# A minibinder against a gamma-glutamylcyclotransferase AIG2-like protein

The starting design is a helical minibinder of 65 residues that rests its first and third helices on a gamma-glutamylcyclotransferase AIG2-like domain-containing protein from Bacteria candidate phyla. All structures and binding outcomes here are computational estimates, and none has been measured.

Target sequence: MPERKREGDTLLFAYGTLMRGLERHRFLAAGTTLIGRGTVRGRLLSLGRYPGIVDGGDRVTGELYRIDDEELLPAVDREEGYNFLRRRAVVTLTDGRRARAWIYRYRGPRERAAVIPAGDWRNRWR

Starting design: MILNDRQADALFRRINRALRQGRPDEAERLLEIVMARAERLEMYAFVVRLLKRRIARQRAEQAAQ

Predicted complex (target, then binder):
């Protein structure tokens, strides 16, 4: 079986404005390939115009990407700012398979943050 | 013939695919289309800069083969 992961693949899970069709997706569009949809365990917060994930047991919905340009993640790190740190997470894909991926985890103030109970930024209004 | 953000994103995906296939001339041709026609080109300065560097890097690697 050819492994789609020659293993060296670097993966990124996007759960917020980096997702396809959303306002920051331009940072990914030219340097990644969409693998599929999936979830991570955590707690999704609304920070107003964008979300952040913190520790928690909820399922947070997002998209898994393969990084095709090795310079992309350092560049995105600079655009995400101080309140987000790149961390590893286990992603469960819709077919049940699991993958380790990078995720931008929120570490900023929470006083005005609201939990998004469904864990789904794209569909948060339903 | 202005490209909206969705159309520009589609071209960026095609540019990425060309580079994954080792085709920097095609990637450059597509990048020139985005640069000439994107509705909000200034919003793409980050990605254009990364793509120009990646194209140059791939050409240098191919010339060294």
């Amino acid at each position: 079986m050819p492994e789609r992961k020659r293993e060296g693949d670097t993966l990124l899970f996007a759960y917020g404005t980096l997702m396809r069709g959303l306002e920051r997706h331009r940072f990914l569009a030219a340097g990644t390939t969409l693998i599929g949809r999936g979830t991570v365990r955590g707690r999704l917060l609304s920070l107003g115009r964008y979300p952040g994930i913190v520790d928690g047991g909820d399922r947070v919905t997002g998209e898994l990407y393969r990084i095709d340009d090795e310079e992309l993640l350092p560049a995105v790190d600079r655009e995400e700012g101080y309140n987000f740190l790149r961390r590893r997470a286990v992603v469960t894909l819709t077919d049940g398979r699991r993958a380790r991926a990078w995720i931008y985890r929120y570490r900023g103030p929470r006083e005005r943050a609201a939990v998004i109970p469904a864990g789904d930024w794209r569909n948060r209004w339903r | 013939m202005i490209l909206n953000d969705r159309q520009a994103d589609a071209l960026f995906r095609r540019i990425n695919r060309a580079l994954r296939q080792g085709r920097p001339d095609e990637a450059e041709r597509l990048l020139e289309i985005v640069m000439a026609r994107a509705e909000r080109l200034e919003m793409y300065a980050f990605v254009v800069r990364l793509l120009k560097r990646r194209i140059a890097r791939q050409r240098a690697e191919q010339a060294a083969q």

Binder helix 1 meets the target around A29, A30 and G31, using F12 and N16, while binder R20 forms a salt bridge with target D68. On helix 3, binder Y44 lies against target R26, and binder F46 against target F27, A75 and E79. Farther along, the binder's R53, R54 and R57 face an acidic stretch of the target that includes D69 and E71. Every change below is to the binder.

## The acidic stretch and the surface around target A30

From what the model says, L50E likely diminishes binding greatly. The leucine on helix 3 rests against target E71, whereas the glutamate touches target A75 and brings a negative charge near target D69. Repulsion and the loss of a nonpolar side chain are both plausible causes.

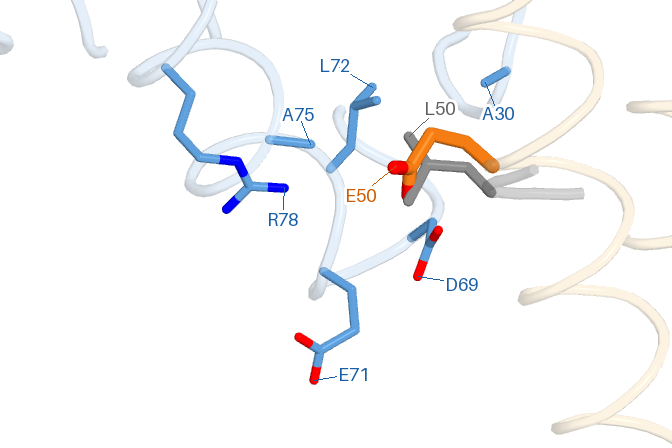
L50E near target D69, E71 and A75, with the old side chain in gray, the new one in orange and target residues in blue. Dashes in these pictures mark polar contacts in a single prediction; the text follows the consensus of the predictions, so the two can differ.

The N16H mutant is predicted to perform far worse than the running best, still the starting design. The asparagine lies against target A30 and G31 and hydrogen-bonds to target D68 and the backbone of target T32. With histidine the model finds no reliable placement, suggesting that a ring substitutes poorly for the small amide.

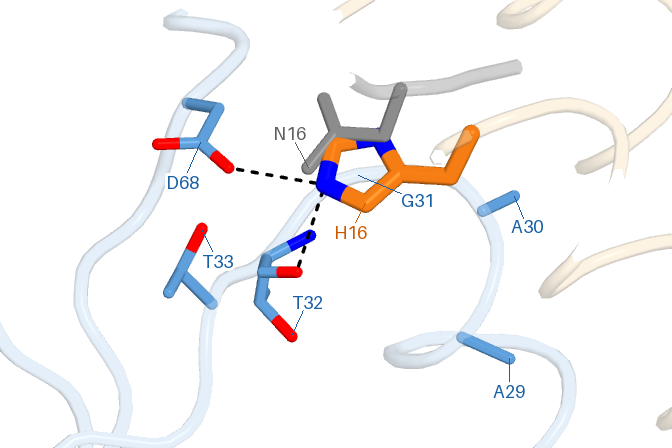
N16H beside target A30, G31, T32 and D68.

For F46Y, the computed consequence for complex formation is a large loss. The phenylalanine sits among target F27, A75 and E79, and the mutant has no trustworthy bound arrangement. The added hydroxyl may lack room or a polar partner there.

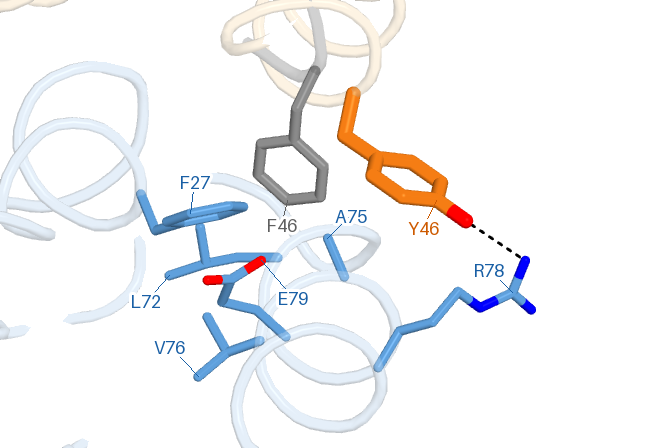
F46Y among target F27, A75 and E79.

If V47G is made, the binder is expected to bind worse. The valine only grazes target R26 and A30, and glycine keeps just the light touch on A30, while binder N16 loses its packing against target A30 and G31. Glycine's flexibility may unsettle helix 3 and shift the interface.

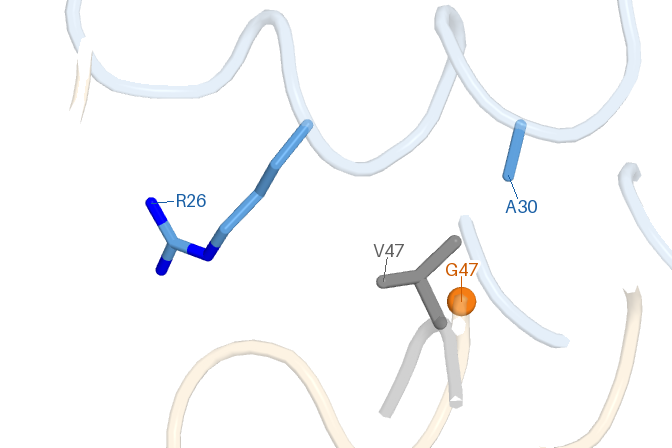
V47G opposite target R26 and A30.

As a result of L51F, much predicted affinity is lost. The leucine on helix 3 leans on target A30, but with phenylalanine the complex cannot be modelled with confidence. The ring may be too bulky for this spot.

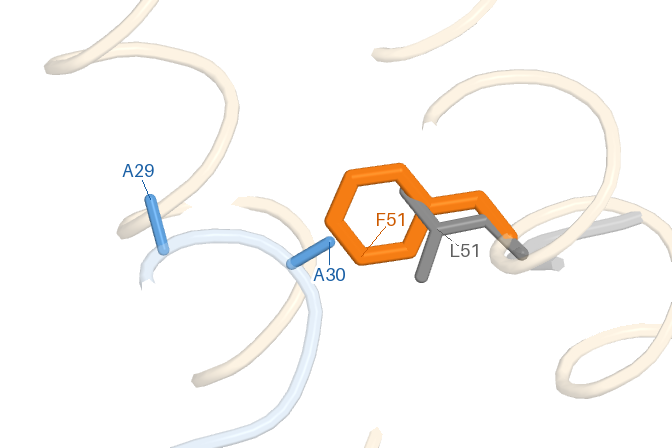
L51F next to target A29 and A30.

Following N16Y, the binder is predicted to bind far less tightly. No dependable structure emerges to show what becomes of the hydrogen bonds to target T32 and D68. Tyrosine probably cannot match asparagine's close fit to the loop.

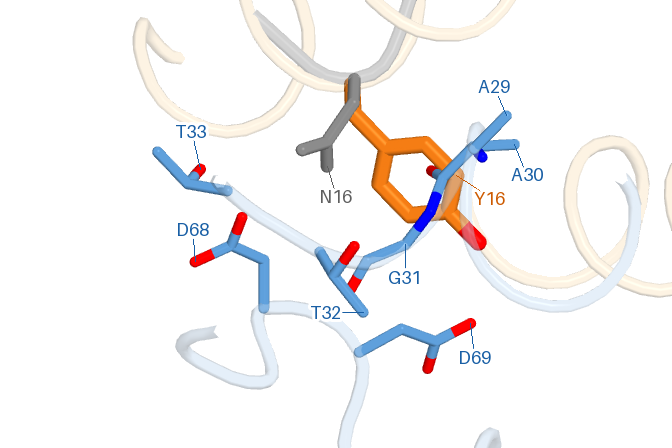
N16Y laid onto the earlier design's pose, near target A30, G31, T32 and D68.

## Target R26 and the neighboring loop

According to the model, M43D likely enhances binding, and this mutant becomes the running best. Both residues hydrogen-bond to target R26 through their own backbone, so the aspartate may help by placing negative charge near that arginine. Contacts also appear elsewhere: binder R20 pairs with target E3, binder F46 reaches target L72, and binder R54 hydrogen-bonds to the backbone of target D68.

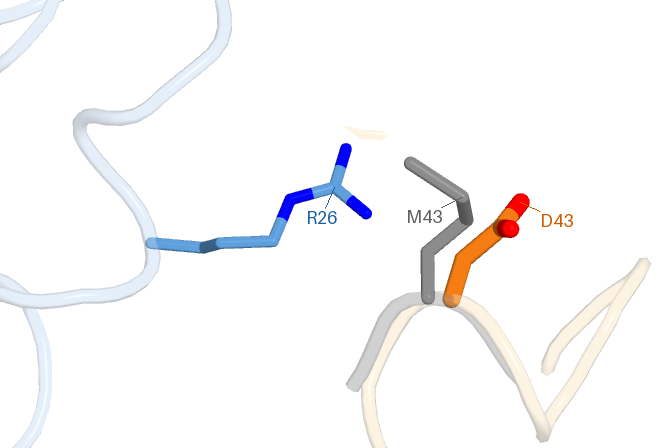
M43D beside target R26.

The N16R form, built on M43D, is computed to perform far worse than the running best. The asparagine nestles against target A30, G31 and D68, while the arginine mutant cannot be placed reliably. A positive charge might seem to suit target D68, but length and shape apparently matter more.

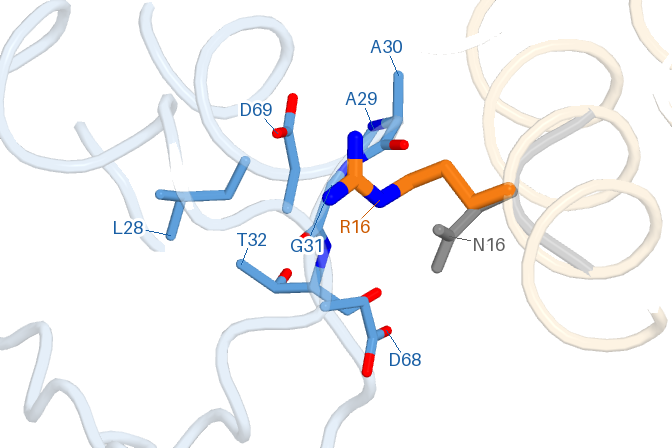
N16R laid onto the earlier design's pose, near target A30, T32, D68 and D69.

F12L brings a predicted gain in complex formation and joins M43D in the running best. The leucine on helix 1 keeps the phenylalanine's contacts with target A29 and A30 and adds target R26, though binder F46 loses target L72. A smaller aliphatic side chain may follow this surface better than a flat ring.

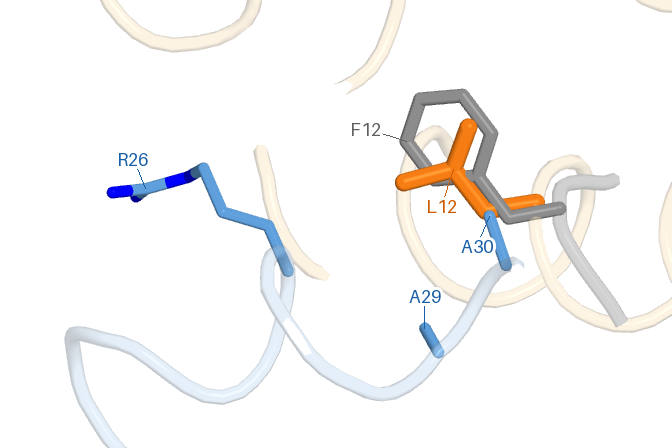
F12L against target R26, A29 and A30.

## The target backbone at A30 to T32 and the nearby acids

If N16H is made on this running best, the modelled binding is again far worse. The histidine keeps the packing on target A30, G31 and D68 and the hydrogen bond to D68, but its backbone partner switches from target T32 to A30. Binder R20 also stops packing against target D68. The exact hydrogen-bond geometry seems to matter.

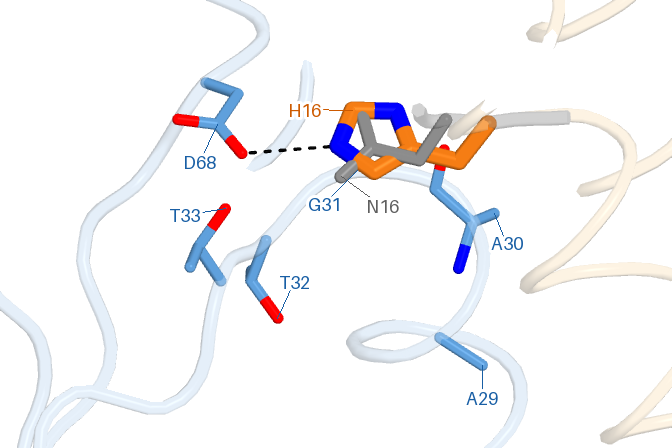
N16H with target A30, G31, T32 and D68.

With N16Q, computed affinity falls sharply. Glutamine offers the same amide on a chain one methylene longer, yet the model settles on no convincing complex. The bonds to target T32 and D68 probably depend on asparagine's shorter reach.

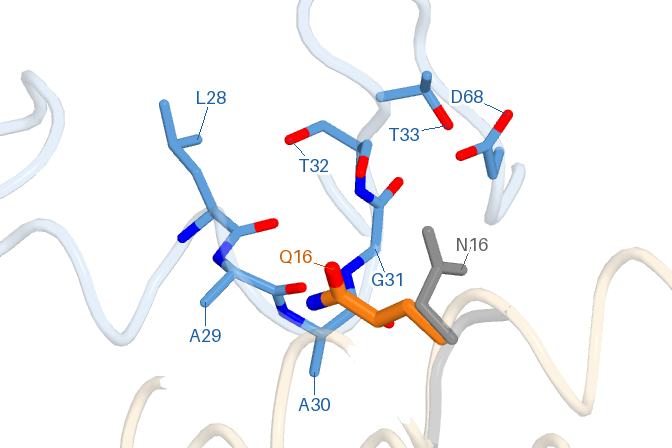
N16Q laid onto the earlier design's pose, near target A30, G31, T32 and D68.

Following R54A, the binder is expected to hold the target far less tightly. The arginine on helix 3 hydrogen-bonds to the backbone of target A30 and lies against target D69, spanning two loops. Alanine cannot bridge them, which may be why the mutant's placement is uncertain.

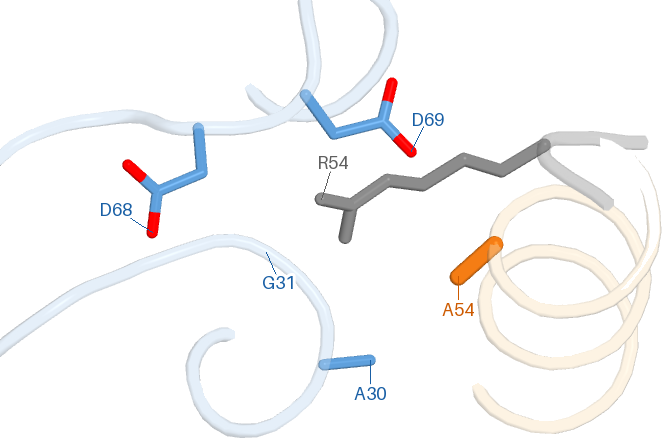
R54A facing target A30, G31, D68 and D69.

The model indicates that N16D likely weakens binding greatly. Aspartate still touches target A30, but trades the hydrogen bonds to target T32 and D68 for one to the backbone of target G31. Binder R54 also loses its bond to target A30. Since size hardly changes, the likely causes are the missing side-chain donor and a negative charge near target D68.

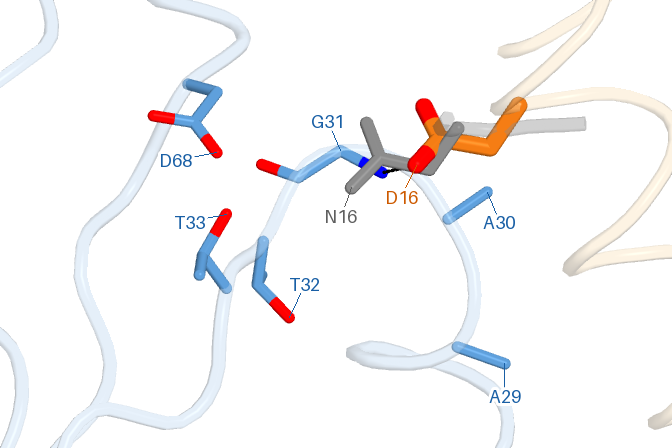
N16D beside target A30, G31, T32 and D68.

## Helix 3 between target A30 and E71

Against the target, the R57K form is predicted to perform about on a par with the running best, and it is not carried forward. Arginine forms salt bridges with target D69 and E71, whereas lysine pairs with target E70. This run of acids appears to offer a partner to either cation.

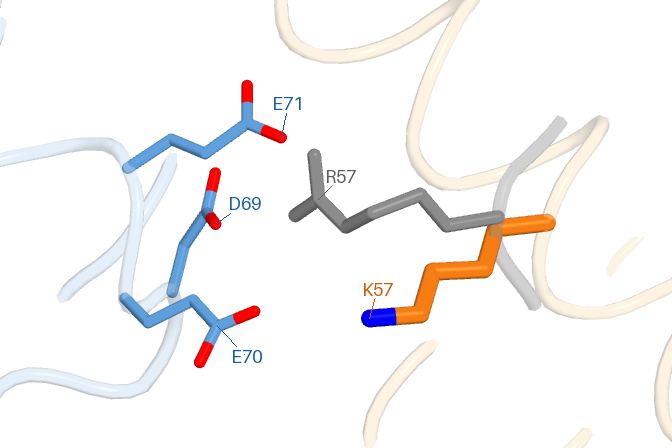
R57K opposite target D69, E70 and E71.

For L51F, now alongside M43D and F12L, the computed consequence is again a large loss of binding. The ring contacts target A30 as leucine does, but binder L12 and N16 both lose their packing on that residue. The extra bulk may crowd helix 1 away from it.

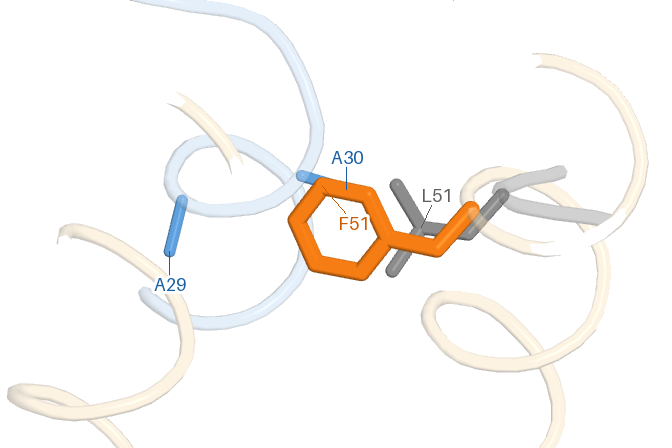
L51F with target A29 and A30.

If L50Q is made, the binder is predicted to bind worse. In the running best the leucine rests on target A75, while glutamine only brushes target D69, E71 and A75, and new salt bridges elsewhere do not make up the difference. Together with the larger loss for L50E, this suggests that polarity is costly here and negative charge more so.

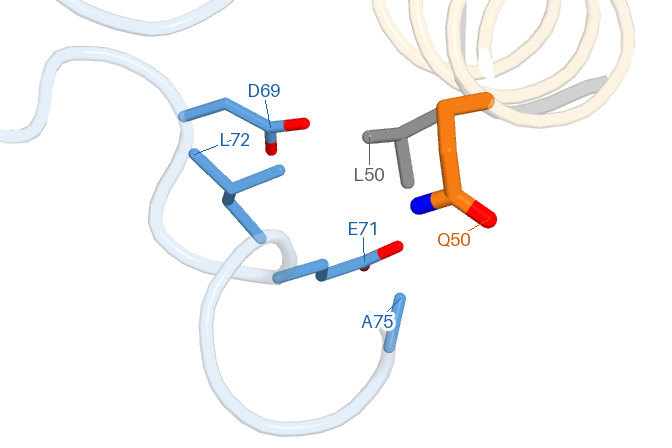
L50Q near target D69, E71, L72 and A75.

As a result of L51V, predicted affinity is gained, and the change enters the running best. Valine makes lighter contact with target A30 than leucine does. Binder F46 regains target L72, while binder R13 loses its packing on target A29. These contacts do not fully explain the gain, but the losses with phenylalanine suggest that space here is tight.

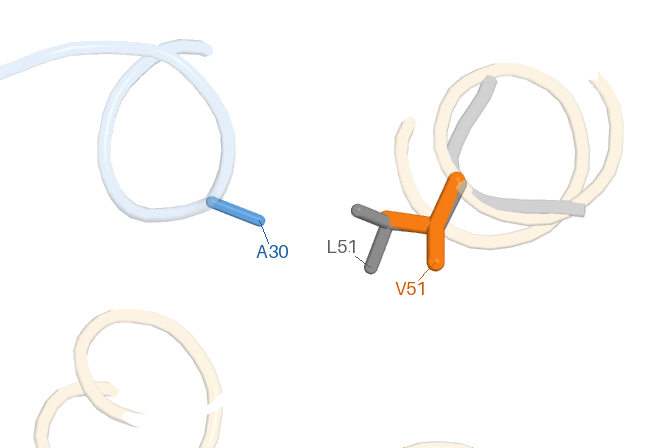
L51V next to target A30.

## The whole interface

The best design of the series carries F12L, M43D and L51V. It is predicted to bind far better than the starting design, and its interface is modelled with confidence.

Final design: MILNDRQADALLRRINRALRQGRPDEAERLLEIVMARAERLEDYAFVVRLVKRRIARQRAEQAAQ

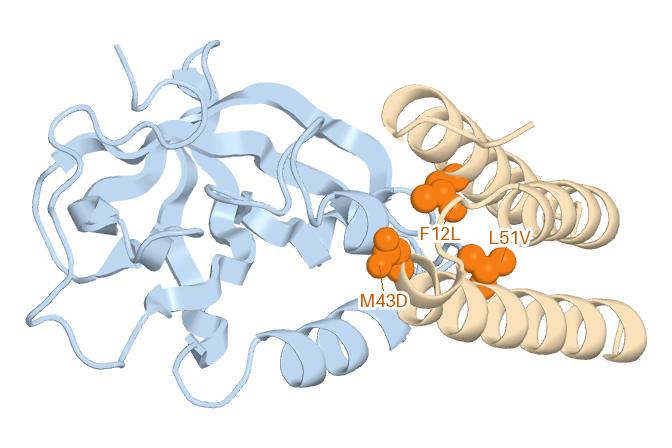
The whole final complex, with the target in pale blue, the binder in pale orange and the side chains that differ from the start as orange spheres.

The predictions favor a binder anchored by N16, F46 and R54. Position 16 calls for asparagine, whose short amide bonds to target D68 and the T32 backbone; the longer, aromatic and acidic replacements all fare far worse. Position 46 favors phenylalanine over tyrosine against target F27, L72, A75, V76 and E79. Position 54 favors an arginine that reaches the backbone of target A30 and D68.

Around target A30, the predictions prefer modest aliphatic side chains to aromatic rings, with leucine at binder position 12 and valine at 51, and they disfavor glycine in place of valine at 47. Acidic residues appear to suit the neighborhood of target R26, where binder D43 sits and binder D5 forms a salt bridge. Toward the target's acidic stretch, the favored design presents positive charges at 20, 53 and 57, the last as either arginine or lysine, and keeps leucine at 50, where polar and especially acidic side chains are best avoided.